A phenylalanine in a loop, flanked by an asparagine and a glutamate, marked the binding site on this target, an ABM domain-containing protein from Mycobacteriaceae. The binder was a nanobody. All structures here were computed, and each mutation's effect was inferred from the predicted interface, with nothing measured.

The target sequence, possibly one domain of the protein, was: MAITVLLELRFKPESVAAARELFGRALQDTRNFEGNLVTDVIIDEADEAHWIIYERWDSVEHDEAYRAFRAAEGRLVDLPALLAEPAVKTRYLDSDV

The starting nanobody was: QVQLVETGGGLVQAGGSLRLSCAASGRSLIAYAVAWFRQAPGTEREFVALIRVAGKTEYADSVKGRFVISRDNDKNMAYLQMNSLKSEDTAIYYCGANIFGKNRDLTGAEVYQYWGQGTQVTVSS

Predicted starting complex, target first:
């Protein structure tokens, strides 16, 4: 069953250009990962350093496989230095409301 | 890098069974599709079976109903249970691993980035 993941990122103001470069490369892999249905970068209108990465995955298992990749060979080693605070990842189920 | 090692090959009588194992090291297989291919002398590697990242399987028509592919991500292993073996199943069996397989036809050998060295299966009449 398809699910949504939101990855909230708050960058240091001086790191936004580096973040754009890092995620420009990284999200190519994300978009080619099995089970990725959508990956969009959305940016807070009032704060260019505040991003949500919106992701749709075909199942929880696909999301888990992708996160294992990012914990290992796909680790974004430069990302922690760009953040003002730790990234927050939250998984959501669809609703009929 | 993923390193793959196949085991479980050998000599078996027609109608018999073998279980091949593919042990991975260096990287977790959870992010990978895993496949078995086989090669007889003078031929190209032929698709046998694959198991995708989330567990969906595909089989070559020649092995459907006789072979079962599975994976154990906690042990970093994939397996091929081969039943009702025939002489035409004689080949070197290779496991391969693919990452970034979105909408790809994974029955083609060319899409796999990593391979083991193979294990010989010989089916006698």
């Amino acid at each position: 069953m398809a699910i949504t993941v939101l990855l909230e990122l708050r960058f240091k103001p001086e790191s936004v250009a580096a973040a754009r470069e890092l995620f420009g490369r990284a999200l190519q892999d994300t978009r080619n990962f099995e089970g990725n249905l959508v990956t969009d970068v959305i940016i807070d209108e009032a704060d260019e350093a505040h991003w949500i990465i919106y992701e749709r995955w075909d199942s929880v298992e696909h999301d888990e496989a992708y996160r294992a990749f990012r914990a290992a060979e796909g680790r974004l080693v430069d990302l922690p230095a760009l953040l003002a605070e730790p990234a927050v990842k939250t998984r959501y189920l669809d609703s009929d409301v | 890098q993923v390193q793959l090692v196949e085991t479980g090959g050998g000599l078996v009588q027609a109608g018999g069974s073998l279980r091949l194992s593919c042990a991975a090291s260096g990287r977790s297989l959870i992010a990978y599709a895993v496949a078995w291919f086989r090669q007889a002398p003078g031929t190209e590697r032929e698709f046998v079976a694959l198991i995708r990242v989330a567990g969906k399987t595909e089989y070559a028509d020649s092995v459907k109903g006789r072979f079962v592919i599975s994976r154990d991500n906690d042990k970093n292993m994939a397996y091929l249970q081969m039943n009702s073996l025939k002489s035409e199943d004689t080949a070197i069996y290779y496991c391969g691993a693919n990452i970034f397989g979105k909408n790809r036809d994974l029955t083609g050998a060319e899409v796999y980035q990593y391979w083991g060295q193979g294990t010989q299966v010989t089916v006698s009449s």

Numbering runs sequentially along each chain, without an antibody scheme. In the starting model, the target's loop phenylalanine, F33, and its neighbour in space, F69, were covered by binder A31 from CDR1 and I99 and F100 from CDR3. Binder R27 and Y32 engaged target E73, while R52 and V53 of CDR2 met target E34. Each trial mutated the template, meaning the best nanobody so far.

In trial 1, Y32->R was predicted to destabilize the complex severely. The tyrosine had hydrogen-bonded to target E73, and the mutant had no reliable pose. Arginine can pair with glutamate, so the loss suggests that the shape or placement of the tyrosine mattered more than a complementary charge.

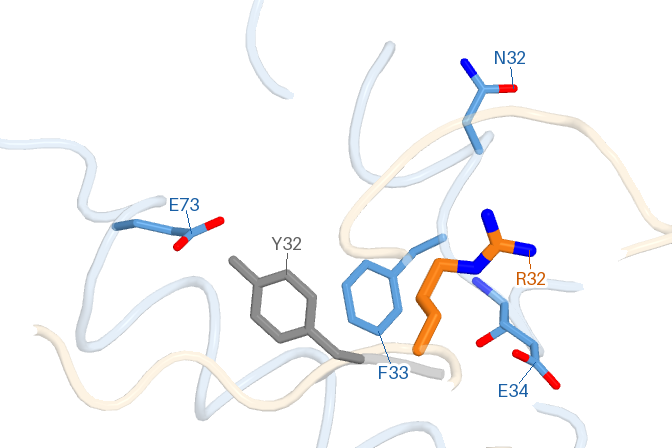
Y32->R laid onto the template's pose, with the old side chain gray, the new one orange and target N32, F33, E34 and E73 blue. Each close-up shows one of several predicted models, with close polar atoms joined by dashes; some don't hold up in repeat predictions, and the text doesn't count them.

Trial 2, A54->Q, gave a far poorer predicted binder. The alanine's methyl group had rested against target H62, in a helix. With glutamine there, the nanobody could not be placed with confidence, perhaps because the longer, polar side chain did not fit against the helix.

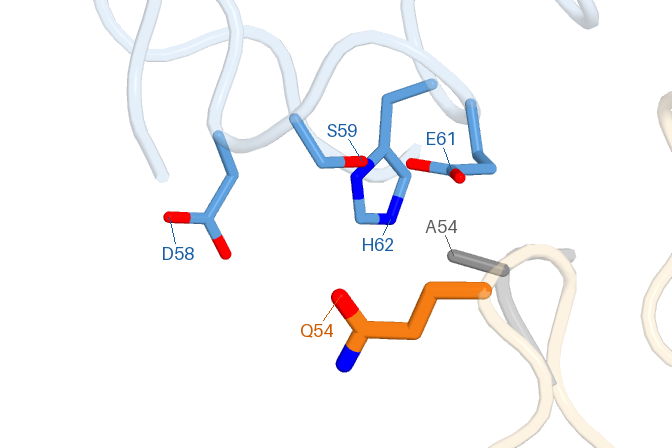
A54->Q beside target D58, S59, E61 and H62.

With I99->V, trial 3 underperformed in silico. The isoleucine had lain against target F33 and F69, and the mutant's binding mode was uncertain. Valine is also hydrophobic and branched but is one carbon smaller, so in this background it may have covered the rings less well.

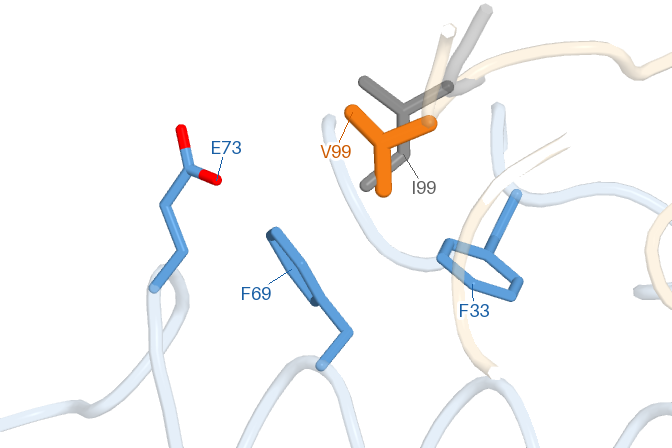
I99->V with target F33, F69 and E73.

Trial 4 combined A31->H/R52->K/F100->R and underperformed badly in silico. Binder A31 had touched both target phenylalanines, R52 had formed a salt bridge with target E34, and F100 had spanned target D29, N32, F33 and F69. No dependable pose emerged. Polar groups on the aromatic patch were a plausible cause, but no single mutation could be blamed.

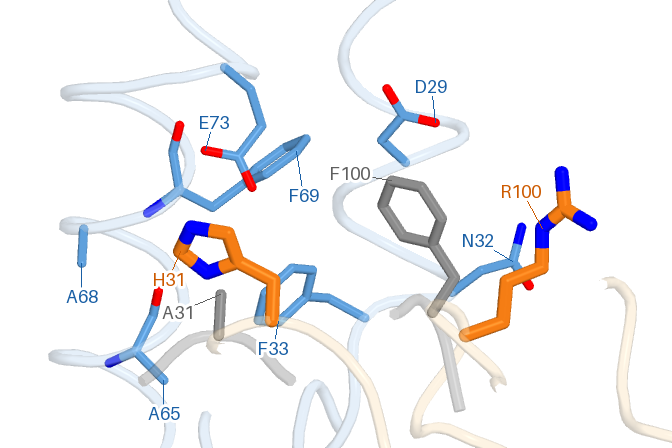
A31->H and F100->R among target D29, N32, F33, A65, A68, F69 and E73.

G108->R, in trial 5, left predicted binding essentially unchanged. Neither glycine nor arginine at this CDR3 position kept a lasting contact with the target, which probably explains why so large a chemical change was tolerated. The starting design remained the template.

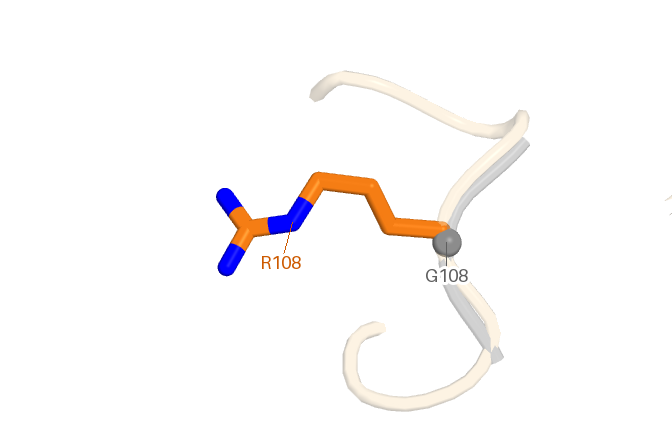
G108->R, with no target residue near enough to be drawn.

In trial 6, R27->K/V53->A/G101->D made a much poorer predicted binder. Binder R27 had been salt-bridged to target E73, V53 had leaned on target E34, and G101 had grazed target N32 and E34. The mutant's position was unresolved. An aspartate near E34 might have been repelled, though either shortened side chain could also have contributed.

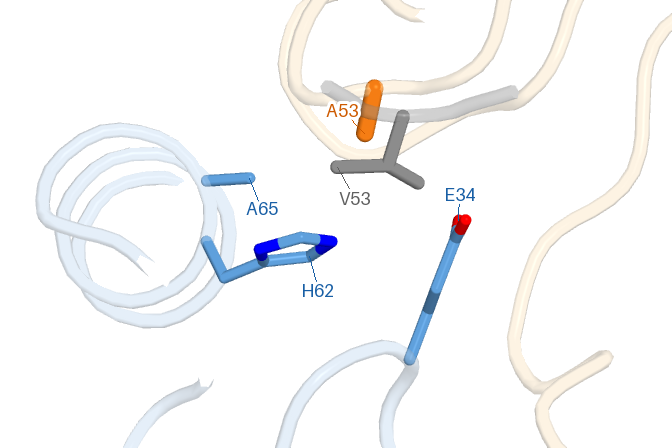
V53->A near target E34, H62 and A65.

Trial 7, V53->R, was predicted to be strongly destabilizing. Valine had sat against target E34, yet offering that glutamate a positive partner produced no trustworthy pose. A long, charged side chain may have been hard to accommodate between the target's loop and helix.

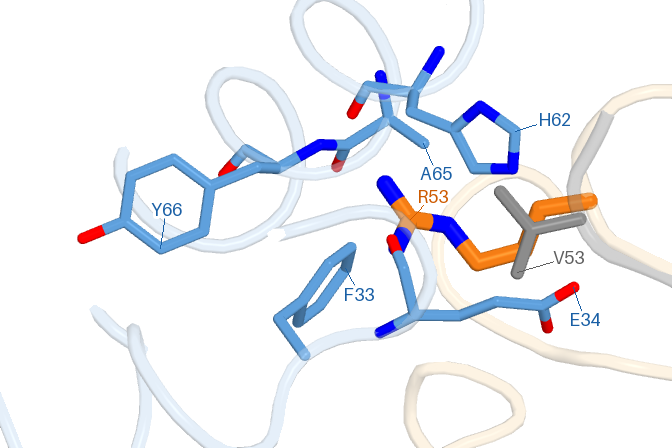
V53->R laid onto the template's pose, with target F33, E34, H62, A65 and Y66.

The K102->H mutant of trial 8 underperformed by a wide margin in silico. The lysine had hydrogen-bonded to the backbone of target R31 and N36, while lying along target N32 and pairing with its main chain. The mutant lacked a well-defined pose. Histidine, shorter and mostly neutral, probably could not replace an ammonium group reaching out to backbone carbonyls.

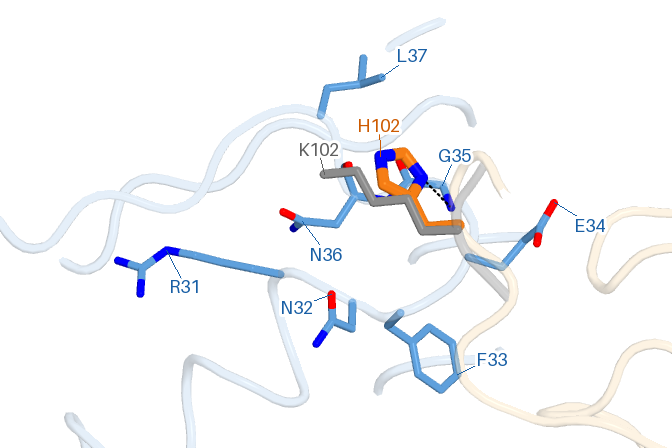
K102->H alongside the target stretch from R31 to L37.

Trial 9, A31->Y/R52->W/V53->F, roughly matched the template in silico. Binder Y31 kept the alanine's contacts with target F33 and F69, extended to A65 and A68, and hydrogen-bonded to E73. W52 still touched target E34 but could not form the salt bridge. F53 bonded to that glutamate through its backbone and spread over target F33, H62 and A65.

Elsewhere, binder A54 gained a hydrogen bond to target E34, as did G101 and N103 to target N32, while I30 lost target A65 and K102 lost its bond to target R31. Gains and losses apparently cancelled, and the mutations were not kept.

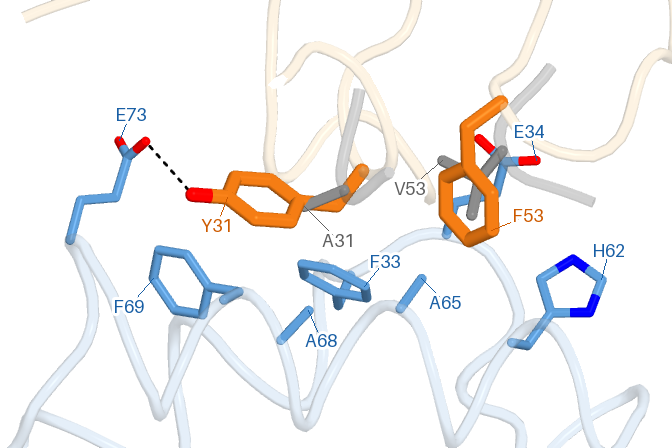
A31->Y and V53->F with target F33, E34, H62, A65, A68, F69 and E73.

I30->V yielded a poorer predicted binder in trial 10. Isoleucine had packed against target A65, whereas valine only brushed A65 and A68, and binder A31 lost contact with target F69. The shorter side chain seemed to lack the reach to hold CDR1 against this helix.

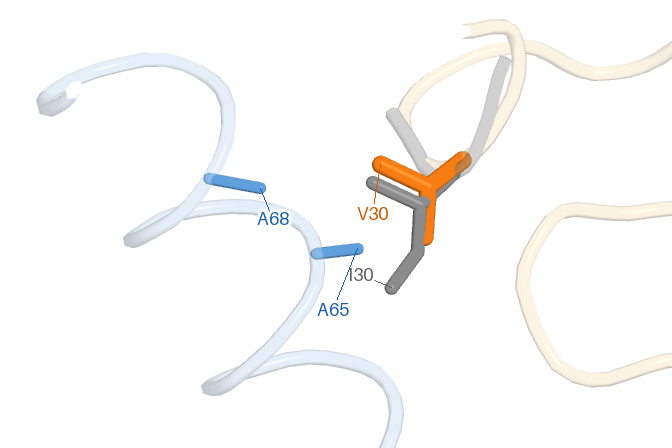
I30->V opposite target A65 and A68.

In trial 11, R52->K/A54->S/F100->W was predicted to destabilize the complex greatly. The original residues had supplied the salt bridge to target E34, the contact with target H62 and much of the cover for target F33 and F69. No pose could be assigned with confidence. Each substitution looks conservative, but together their changes in reach, polarity and ring size may have spoiled a close fit.

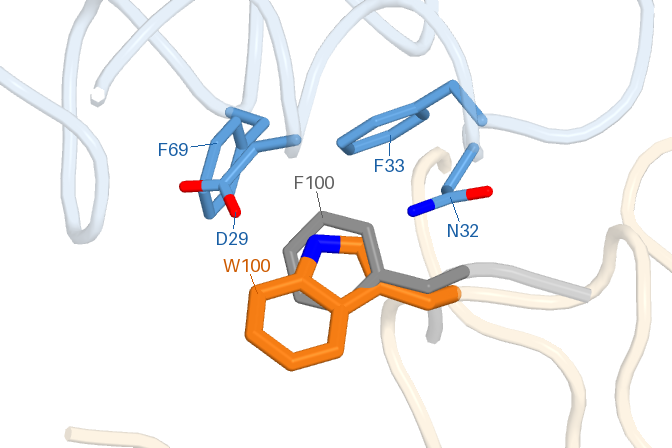
F100->W with target D29, N32, F33 and F69.

Trial 12, I30->M/V53->H/F100->Q, fell far below the template in silico. Hydrophobic side chains had met target A65, E34 and the F33 patch, respectively, and their replacements gave no settled binding mode. Losing the ring at binder position 100 was a reasonable suspect, although its effect was not isolated.

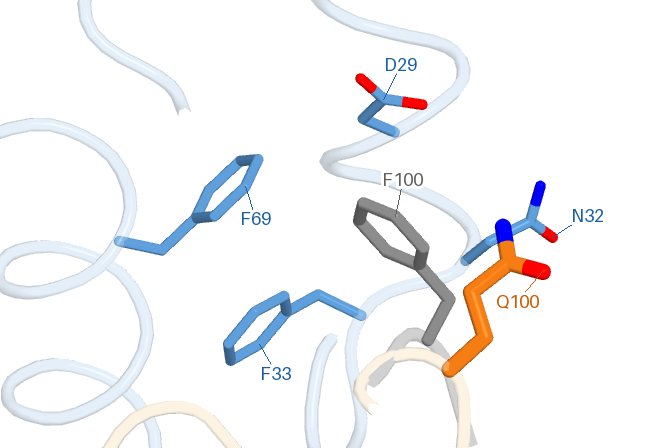
F100->Q laid onto the template's pose, with target D29, N32, F33 and F69.

In trial 13, I30->R was predicted to stabilize the complex. Where isoleucine had touched target A65, arginine lay along target E64 and A68. Binder V53 picked up target A65 and K102 picked up target F33, while A31 lost F33 and K102 lost its main-chain bond to target N32. Taken with the valine result, this suggested that position 30 benefited from length, and perhaps from a positive charge near E64. The mutant became the template.

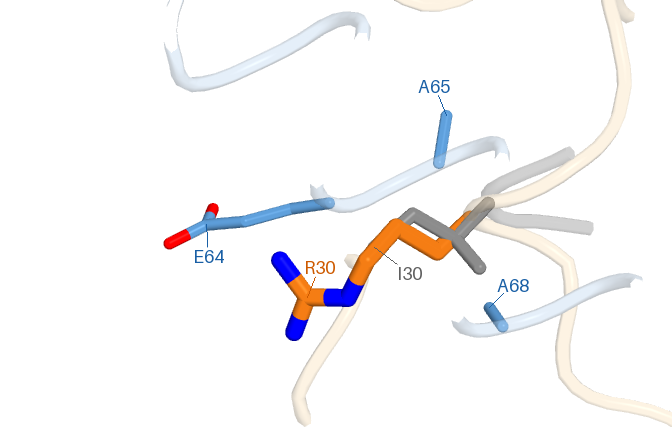
I30->R opposite target E64, A65 and A68.

V53->I/I99->V/K102->Y, in trial 14, was a far poorer predicted binder than this new template. Binder V53 had contacted target E34 and A65, I99 the target phenylalanines, and K102 the backbone of target R31 and N36. The mutant could not be reliably positioned. Removing the lysine may have been costly, as in trial 8, but the other mutations could share the blame.

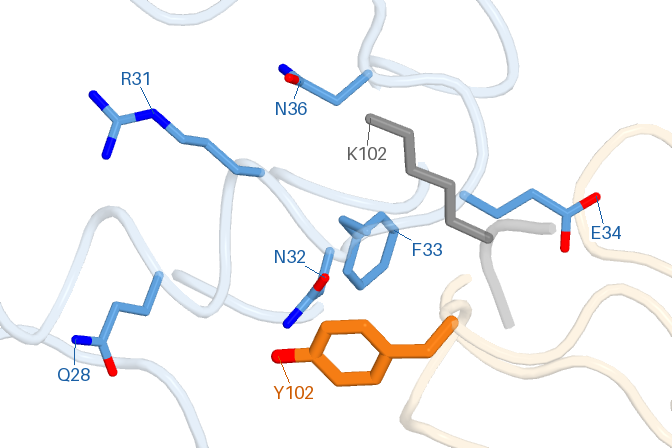
K102->Y laid onto the template's pose, with target Q28, R31, N32, F33, E34 and N36.

Trial 15 introduced R27->S/R30->S/G101->R and underperformed heavily in silico. The CDR1 arginines had reached target E73, E64 and A68, while G101 had skimmed target N32 and E34. With no credible pose, the cause stayed open: the serines may have been too short, or arginine too bulky in place of glycine.

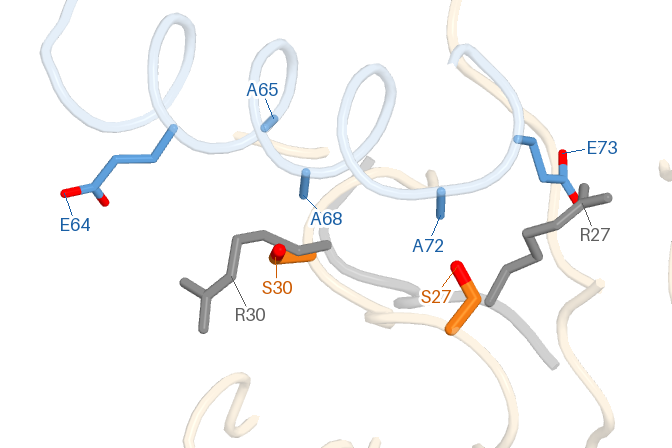
R27->S and R30->S with target E64, A65, A68, A72 and E73.

In trial 16, R27->L/I99->V/G108->R outperformed the template in silico. Binder L27 stayed against target E73 without the salt bridge, V99 retained target F33 and F69, and R108 made no lasting contact. Binder S28 now touched target A68 and bonded through its backbone to target E73, and the V53 backbone bonded to target E34. Meanwhile, R52 lost its salt bridge to E34, V53 left target A65, and A54 left target H62.

On the starting design, I99->V alone had been unfavourable and G108->R neutral. It is tempting to credit the leucine, but it was never tried alone, and the background now included R30. The combination may have let the loops settle differently. All three mutations were carried forward.

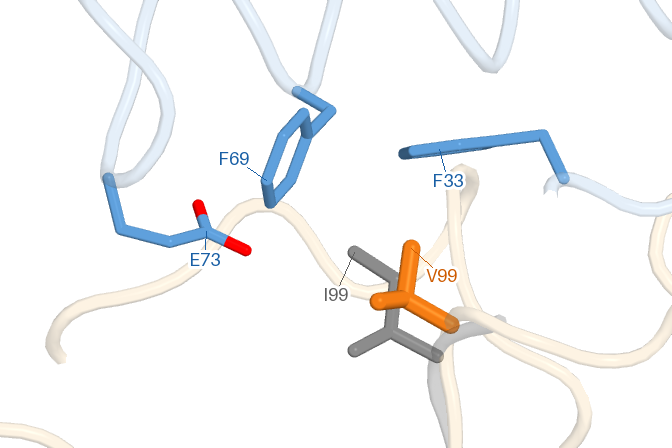
I99->V beside target F33, F69 and E73.

Trial 17, V53->I, was predicted to destabilize the complex. In the template, valine touched target E34 and H62 and made a backbone hydrogen bond to E34. Isoleucine added target F33 and A65 but lost that bond. Binder F100 gained contact with target F69, while R30 lost a salt bridge it had by then formed with target E64. The extra packing apparently did not repay the lost polar interactions.

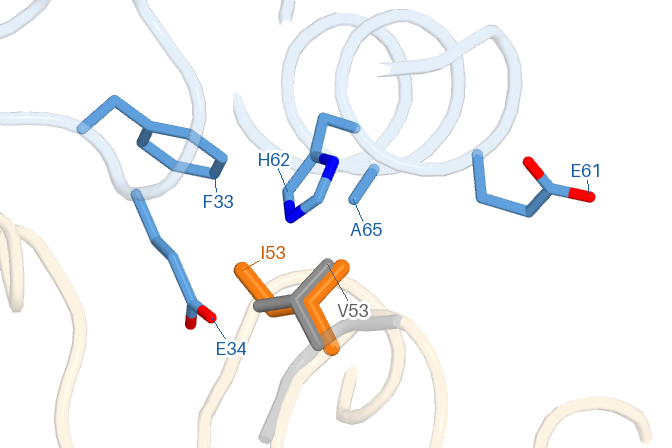
V53->I among target F33, E34, E61, H62 and A65.

V99->T produced a much poorer predicted binder in trial 18. Valine had touched both target F33 and F69, whereas threonine kept only F33 and added a main-chain hydrogen bond with target E34. Binder F100 gained F69, and R52 came away from E34. Because threonine has nearly the shape of valine, the likely cost was placing a hydroxyl against the aromatic patch.

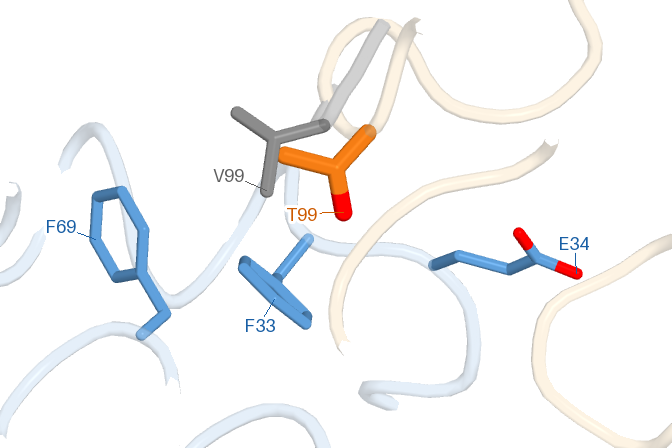
V99->T with target F33, E34 and F69.

In trial 19, S28->T gave a better predicted binder and became the template. Threonine preserved the serine's contact with target A68 and its backbone bond to target E73, and added a side-chain hydrogen bond to E73, although binder A31 lost target F69. Both residues carry a hydroxyl, so threonine's branching may have helped orient it toward the carboxylate.

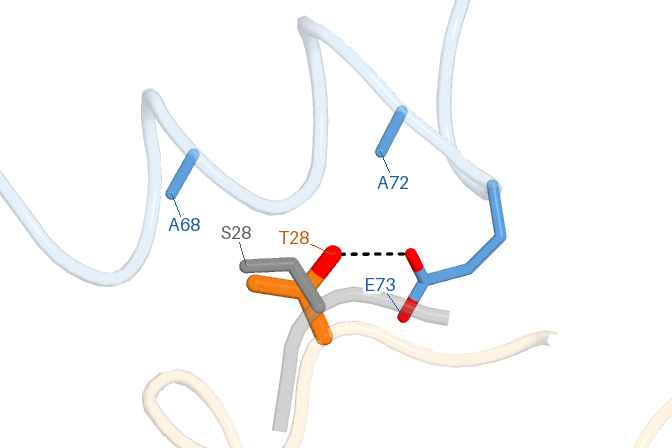
S28->T near target A68, A72 and E73.

The best design overall was that of trial 19, carrying R27->L/S28->T/I30->R/I99->V/G108->R. It was a far better predicted binder than the starting nanobody, and its interface was modelled with confidence.

Its sequence was: QVQLVETGGGLVQAGGSLRLSCAASGLTLRAYAVAWFRQAPGTEREFVALIRVAGKTEYADSVKGRFVISRDNDKNMAYLQMNSLKSEDTAIYYCGANVFGKNRDLTRAEVYQYWGQGTQVTVSS

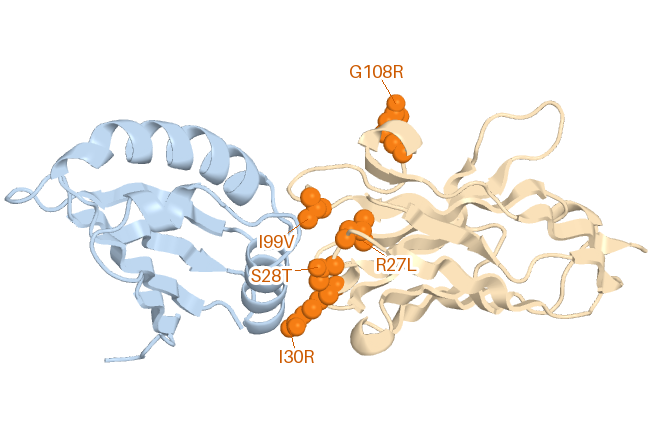
The whole final complex, with the target pale blue, the binder pale orange and the side chains that differ from the start as orange spheres.

For this target, the predictions favored a hydrophobic centre surrounded by well-placed polar contacts. At the centre, binder position 99 needed a nonpolar side chain against target F33 and F69, with the choice of isoleucine or valine depending on the rest of the design. Binder F100 covered target D29, N32 and F33. Every variant replacing it fared much worse, though all carried other mutations. Beside it, binder G101 and K102 paired with the main chain of target N32, and the lysine reached the backbone of target R31 and N36.

In CDR1, the predictions favored the hydroxyl-bearing T28 and Y32 as partners for target E73, and a long, positive R30 along the helix to target E64. In CDR2, they favored keeping alanine at 54 and valine at 53, whose backbone bonded to target E34. Aromatic residues at binder 31, 52 and 53 were tolerated together without benefit.

The predictions argued against polar side chains on the target's phenylalanines, a shorter residue at binder position 30 and replacement of binder K102. They also argued against adding arginine merely because a glutamate lay nearby: it helped at binder position 30 and was very costly at 32 and 53, and the best design did without the original salt bridges to target E34 and E73.